# Side-chain changes in a minibinder against an enterobacterial acyltransferase

## The starting interface

The starting design was a helical minibinder of 88 residues, set against loops of acyl-[acyl-carrier-protein]--UDP-N-acetylglucosamine O-acyltransferase from Enterobacterales. All structures and outcomes here were computed, and none was confirmed by experiment.

Target sequence: MIDPTATIHPSSVIEEGAIIGARVHIGPFCFIGANVEIGEGTVLKSHVVVNGHTRIGKDNQIYQFASIGEVNQDLKICR

Starting binder sequence: SPEEKAKELMLEELRKLAKGAKTDEEAEELLKELIKEFEDLIKIGEKIYEESGRKNALRFIEGNKDMVELSREILESGDFAKIMPHNQ

Modelled complex:
């Protein structure tokens, strides 16, 4: 379910089942898995992966090349 | 054309990611680092595809492969002005 106020770049992949909150911005070349929920106001800059059973809260900024919800403990979030 | 528009969008993203490199040497180093990042995303996408079988992972993989290909073309040609707008 994608809130109609969300902005999602056409190059990004959103799996069916993902929940995208109000005013979320998803930049180019991102991947959002089916069991992901993204809280309102969060911004994914570009080239971000969110997968697994993952919930991201409100008003976060996730920078390029971050990989969240993978089995690997080394998540890359640009500062 | 749609192909030219897609390439221009990828160049725009590379310019953003290059963070305004001011010399050809800086642009070259950033581009090499970016290729490593895109390749890491391809590996992640391939793992997602292996685990889920969902076609959307292939779209993600192909998008990042296109970014690697464009980045390598720039490295090989030395035409770094394409990603450094202040050098126009």
């Amino acid at each position: 379910m994608i809130d109609p106020t969300a902005t999602i770049h056409p190059s990004s992949v959103i799996e069916e089942g993902a929940i995208i909150g109000a005013r979320v911005h998803i930049g180019p070349f991102c991947f959002i898995g089916a069991n992901v929920e993204i809280g309102e106001g969060t911004v994914l800059k570009s080239h971000v992966v969110v997968n697994g059973h993952t919930r991201i809260g409100k008003d976060n900024q996730i920078y390029q090349f971050a990989s969240i919800g993978e089995v690997n403990q080394d998540l890359k979030i640009c500062r | 054309s749609p192909e030219e528009k897609a390439k221009e969008l990828m160049l725009e993203e590379l310019r953003k990611l290059a963070k305004g490199a001011k010399t050809d040497e800086e642009a070259e180093e950033l581009l090499k680092e970016l290729i490593k990042e895109f390749e890491d995303l391809i590996k992640i996408g391939e793992k997602i595809y292996e685990e889920s079988g969902r076609k959307n992972a292939l779209r993600f993989i192909e998008g990042n492969k296109d970014m690697v290909e464009l980045s390598r073309e720039i490295l090989e040609s030395g035409d770094f002005a394409k990603i450094m707008p202040h050098n126009q």

On the binder's first helix, Glu13 lay against target Pro28 and Phe29. Leu17 joined Leu34, Glu37, Phe38 and Leu41 of the second helix around target Phe65, with the last two also touching target His47. Farther along, binder Ile44 met target Val49, and binder Ile48 met target Phe31 and Asn51.

Arg54, in a binder loop, formed a salt bridge with target Glu15. On the third helix, Asn56 touched target Val13 and Glu15, Arg59 touched target Val13, Phe60 covered target Cys30, Phe31 and Val49, and Met67 rested on target Phe29.

Each variant carried a single change to the binder and was compared with the baseline, the best design up to that point.

## Around target Phe29 and Phe31

Modeling suggested that, upon Phe60→Ile, the binder lost affinity for the target. The phenyl ring on the third helix had spanned target Cys30, Phe31 and Val49, whereas isoleucine reached only Phe31. A shorter, branched side chain probably could not cover this nonpolar patch, and a new hydrogen bond from binder Arg59 to the backbone of target Pro10 did not compensate. The starting design remained the baseline.

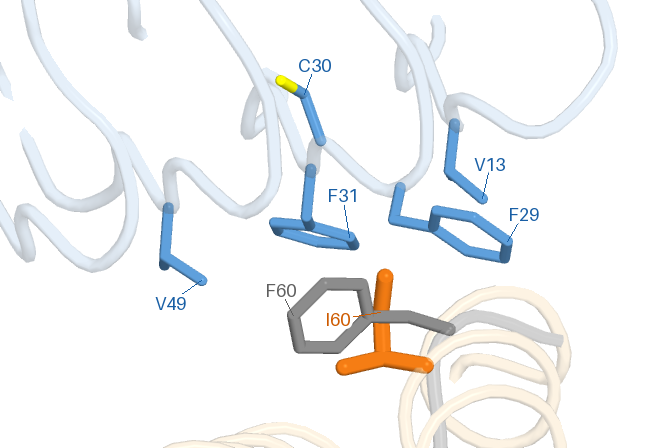
Binder Phe60→Ile near target Phe29, Cys30, Phe31 and Val49, with the old side chain in gray, the new one in orange and target residues in blue. In every panel, a dashed line is a polar contact in that particular model; the description keeps to bonds found in a majority of the models.

Glu13→Trp, on the first helix, seemed to hurt predicted binding severely. Tryptophan kept the glutamate's contacts with target Pro28 and Phe29 and added Ser46 and His47, so the penalty did not come from touching less of the target. A bulky indole may be a poor substitute for a flexible carboxylate beside these polar residues. The change was discarded.

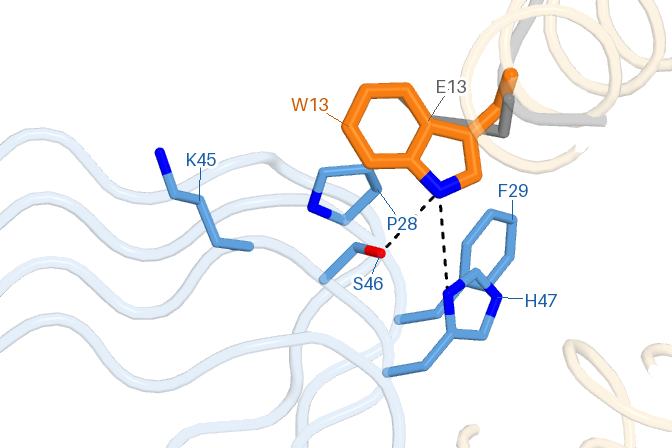
Binder Glu13→Trp beside target Pro28, Phe29, Ser46 and His47.

After Asn64→Gln, the binder was predicted to gain affinity over the baseline. The asparagine, on the third helix, had only grazed target His47, while glutamine made a hydrogen bond to the backbone of target Phe29. Its extra methylene plausibly brought the same amide group within reach of a partner. Binder Ile44 also picked up a contact with target Glu70. This variant became the baseline.

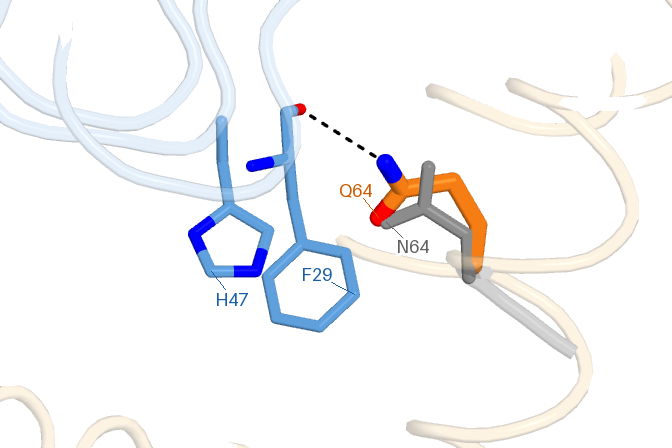
Binder Asn64→Gln with target Phe29 and His47.

## The second helix and the loop before it

With Lys36→Glu, modeling suggested that the binder retained its affinity. Neither side chain at this second-helix position held a lasting contact with the target, which probably explains why reversing the charge mattered so little. The contact between binder Ile44 and target Glu70 disappeared at no evident cost. The baseline kept Lys36.

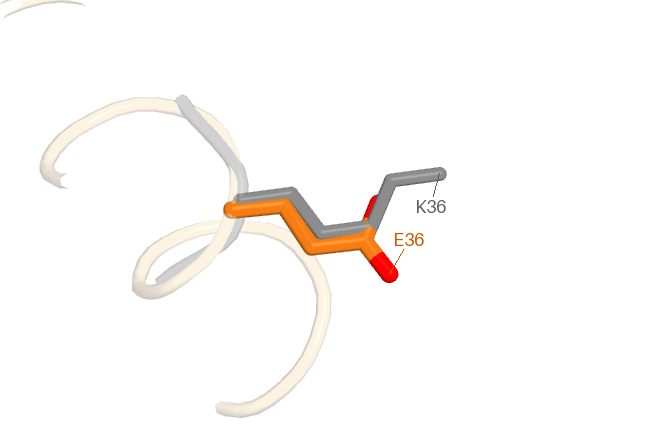
Binder Lys36→Glu, with no target residue close enough to draw.

Gly20→Asp seemed not to matter for predicted binding. This loop position did not engage the target as glycine or as aspartate, so the added carboxylate had no steady partner there. Binder Ile44 again let go of target Glu70, and the change was not adopted.

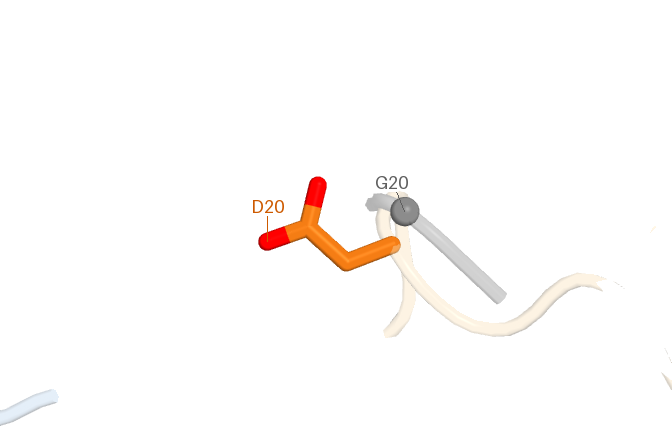
Binder Gly20→Asp, with no target residue in the vicinity.

After Glu33→Ala, the expected affinity was on a par with the baseline. Although target Arg79 was nearby, this second-helix glutamate had formed no persistent contact, and alanine formed none either. Trimming it apparently removed nothing the interface relied on. Glu33 stayed.

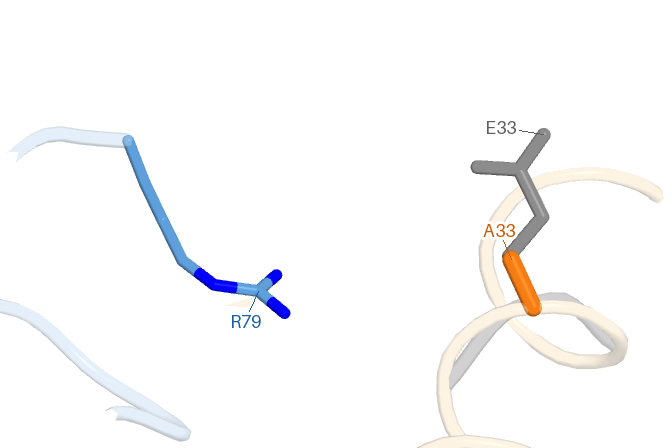
Binder Glu33→Ala near target Arg79.

Upon Ile48→Thr, the modeled binder lost affinity. Isoleucine, late in the second helix, had lain against target Phe31, Asn51 and Glu70. Threonine still touched Phe31 and made a hydrogen bond to Asn51, but neither it nor binder Ile44 reached Glu70. Since the Ile44 contact had lapsed harmlessly before, the likelier cause was the smaller, more polar side chain, whose hydrogen bond did not repay the lost nonpolar surface. Ile48 was kept.

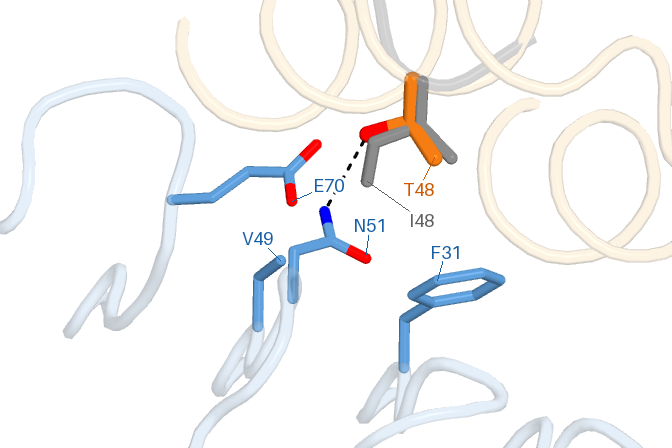
Binder Ile48→Thr among target Phe31, Val49, Asn51 and Glu70.

## The patches at target Phe31 and Phe65

Phe60→Met appeared to hurt binding in the prediction. In this baseline the ring touched target Phe29 as well as Cys30, Phe31 and Val49. Methionine held only Phe31, and binder Ile44 lost target Glu70. As with isoleucine, hydrophobic character alone seemed insufficient without the breadth of a flat ring. The baseline was unchanged.

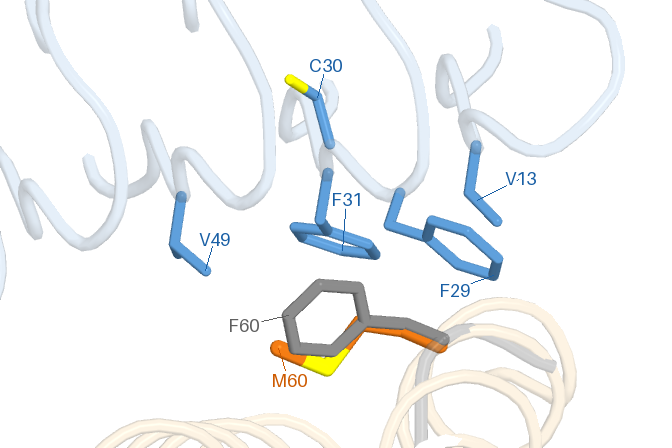
Binder Phe60→Met over target Phe29, Cys30, Phe31 and Val49.

After Glu37→Asp, the binder was predicted to match the baseline in affinity. The shorter acid on the second helix preserved the contact with target Phe65 and added a salt bridge to target Arg79. Ion pairs exposed to water often yield little net energy, which may have been the case here. The change was not carried forward.

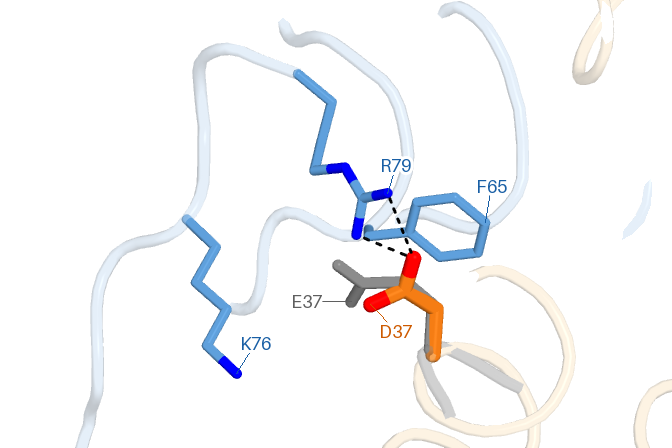
Binder Glu37→Asp with target Phe65, Lys76 and Arg79.

Modeling indicated that, upon Glu37→Leu, the binder held its affinity. Leucine leaned against target Phe65 just as glutamate had. A nonpolar side chain might suit an aromatic neighbor, but it found no additional partner, and removing the charge made no clear difference. Glu37 remained.

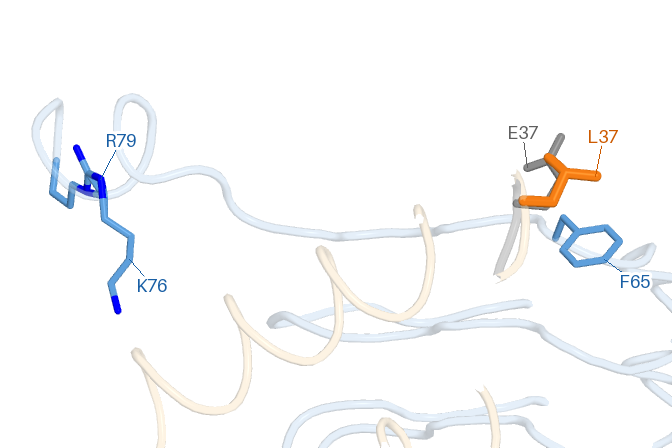
Binder Glu37→Leu beside target Phe65, Lys76 and Arg79.

Ala57→Trp, on the third helix, looked very damaging to predicted binding. Alanine had just brushed target Phe31. Tryptophan pressed against target Phe31, Val49 and Asn51, and binder Asn56 also came to touch Phe31. However, binder Ile44 lost target Val49, and binder Ile48 lost target Phe31 and Asn51. The indole had thus taken over the partners of both isoleucines, suggesting that it wedged the second helix away from the surface. Ala57 was retained.

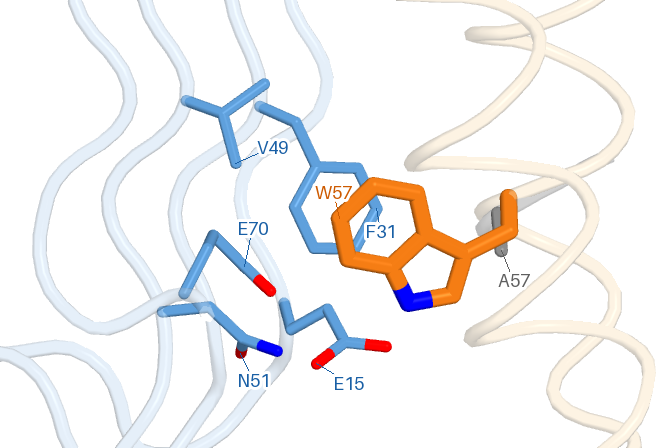
Binder Ala57→Trp among target Phe31, Val49 and Asn51.

After Glu37→Arg, computed affinity stayed about level with the baseline. Arginine maintained the contact with target Phe65 and made no new one. A positive charge near target Lys76 and Arg79 carried no evident penalty, perhaps because the long side chain could turn its tip toward water. The baseline stood.

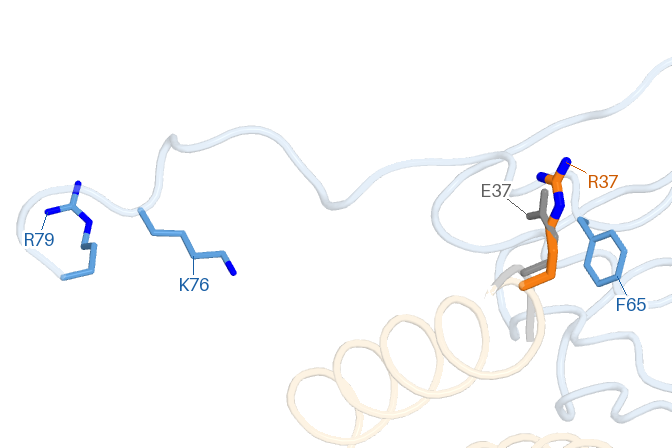
Binder Glu37→Arg near target Phe65, Lys76 and Arg79.

Phe60→Ile was tried again, now alongside binder Gln64, and modeling suggested a large loss of affinity. Isoleucine kept target Phe31 but gave up Phe29, Cys30 and Val49. The hydrogen bond from binder Gln64 to the backbone of target Phe29 vanished too. The ring may help seat the third helix where that bond can form, which could explain why the penalty was steeper this time. The variant was dropped.

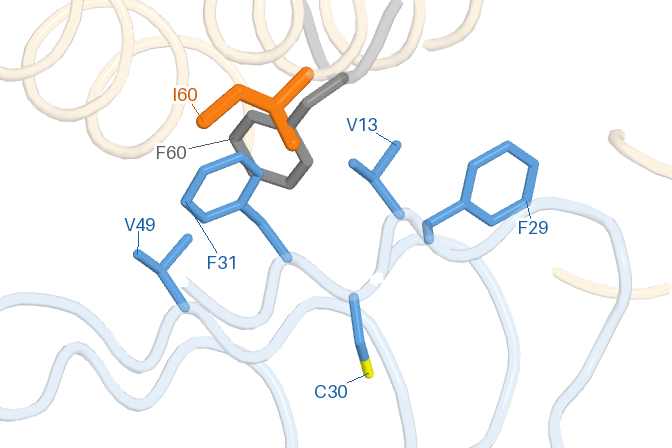
Binder Phe60→Ile facing target Phe29, Cys30, Phe31 and Val49.

Phe60→Tyr seemed to weaken predicted binding. Tyrosine preserved all of the ring's contacts, added target Val13, and made a hydrogen bond to the backbone of target Phe29, so the contacts did not explain the loss. Burying a hydroxyl may have cost more than the bond returned, or it may have competed with binder Gln64 near the same backbone. Phe60 stayed in place.

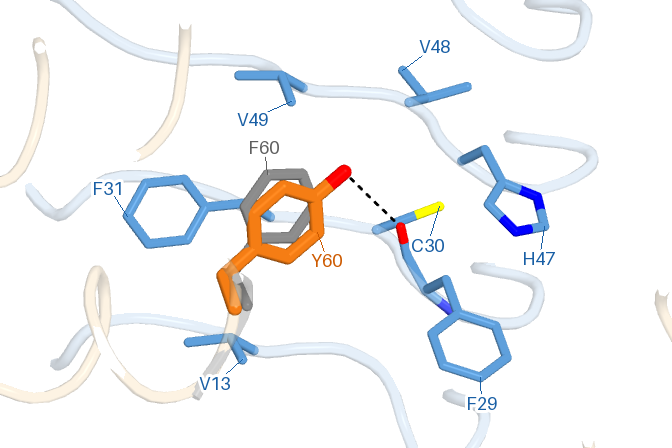
Binder Phe60→Tyr with target Val13, Phe29, Cys30, Phe31 and Val49.

After Glu37→Lys, the predicted affinity was much the same as the baseline's. Lysine, like glutamate, touched target Phe65. Acidic, basic and nonpolar residues had now all made this contact with similar results, suggesting a tolerant position at the rim of the interface. The change was not kept.

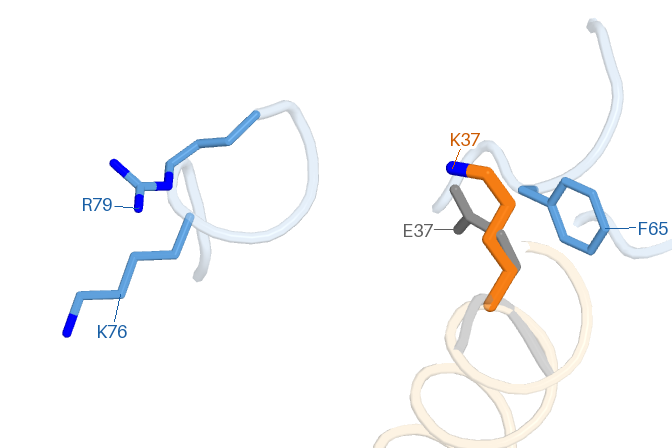
Binder Glu37→Lys next to target Phe65, Lys76 and Arg79.

## The first and third helices near target His47

Modeling suggested that, upon Lys16→Glu, the binder gained affinity. Neither residue made steady contact with the target. One helical turn away, however, binder Glu13 settled against target His47 and formed hydrogen bonds to it and to target Ser46, while binder Ile44 lost target Glu70. Lys16 may have been drawing the Glu13 carboxylate into an ion pair within the helix, and reversing the charge could have freed it to face the target. This variant became the baseline, carrying both Glu16 and Gln64.

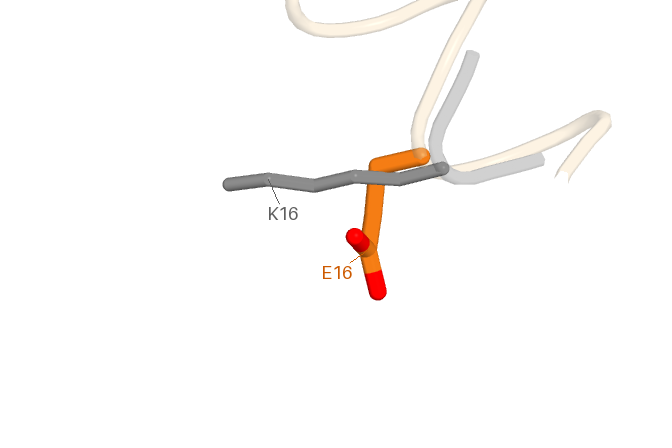
Binder Lys16→Glu, with no target residue near enough to show.

Met67→Phe, on the third helix, appeared to reduce predicted affinity. Phenylalanine touched target Phe29 and His47, as methionine had, and binder Arg54 gained a close contact with target Glu15. But the hydrogen bond from binder Glu13 to target His47 was lost. The rigid ring may have disturbed a polar arrangement that flexible methionine accommodated. Met67 was kept.

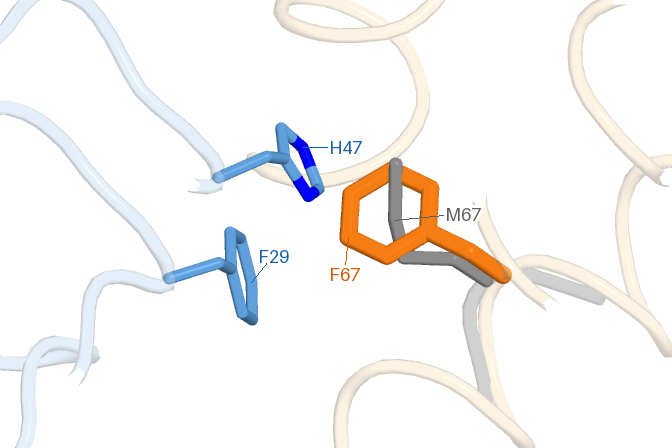
Binder Met67→Phe against target Phe29 and His47.

## The complex as a whole

The best design combined Asn64→Gln and Lys16→Glu and was predicted to bind far better than the starting design.

Final binder sequence: SPEEKAKELMLEELRELAKGAKTDEEAEELLKELIKEFEDLIKIGEKIYEESGRKNALRFIEGQKDMVELSREILESGDFAKIMPHNQ

Its interface was modeled with confidence. Binder Glu13 made hydrogen bonds to target Ser46 and His47, and binder Gln64 to target His47 and the Phe29 backbone. Salt bridges joined binder Arg54 to target Glu15 and binder Glu37 to target Arg79.

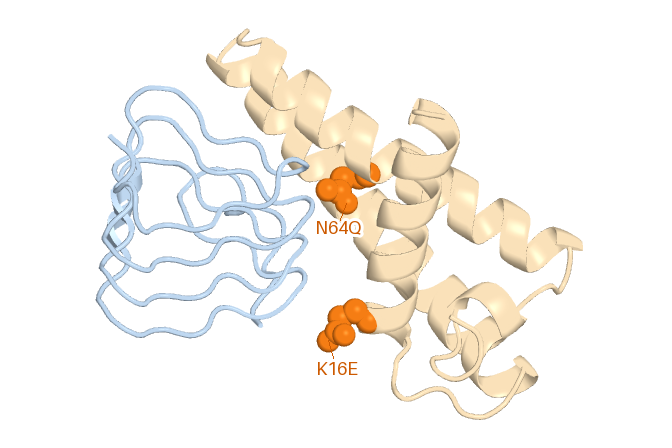
The final complex, with the target in pale blue, the binder in pale orange and the side chains that differ from the start as orange spheres.

## What this target asks of a binder

The predictions favored a closely fitted nonpolar surface over target Phe29, Cys30, Phe31 and Val49. On the binder, that meant phenylalanine at position 60, isoleucine rather than threonine at 48, and a small residue at 57 that left room for the second helix. Binder Leu17, Leu34, Phe38 and Leu41 surrounded target Phe65, and Ile44 covered target Val49, although none of these was varied.

Around target Ser46, His47 and the Phe29 backbone, the predictions favored polar groups with enough reach: binder Gln64 and Glu13, the latter apparently helped by glutamate rather than lysine at 16, with flexible Met67 alongside. Binder positions 20, 33, 36 and 37 tolerated the changes tried but offered no clear gain.

The changes to avoid, by these predictions, were tryptophan at binder position 13 or 57, phenylalanine at 67, and isoleucine, methionine or tyrosine at 60. Added contacts or hydrogen bonds did not by themselves improve predicted binding, especially when they displaced interactions the binder already had.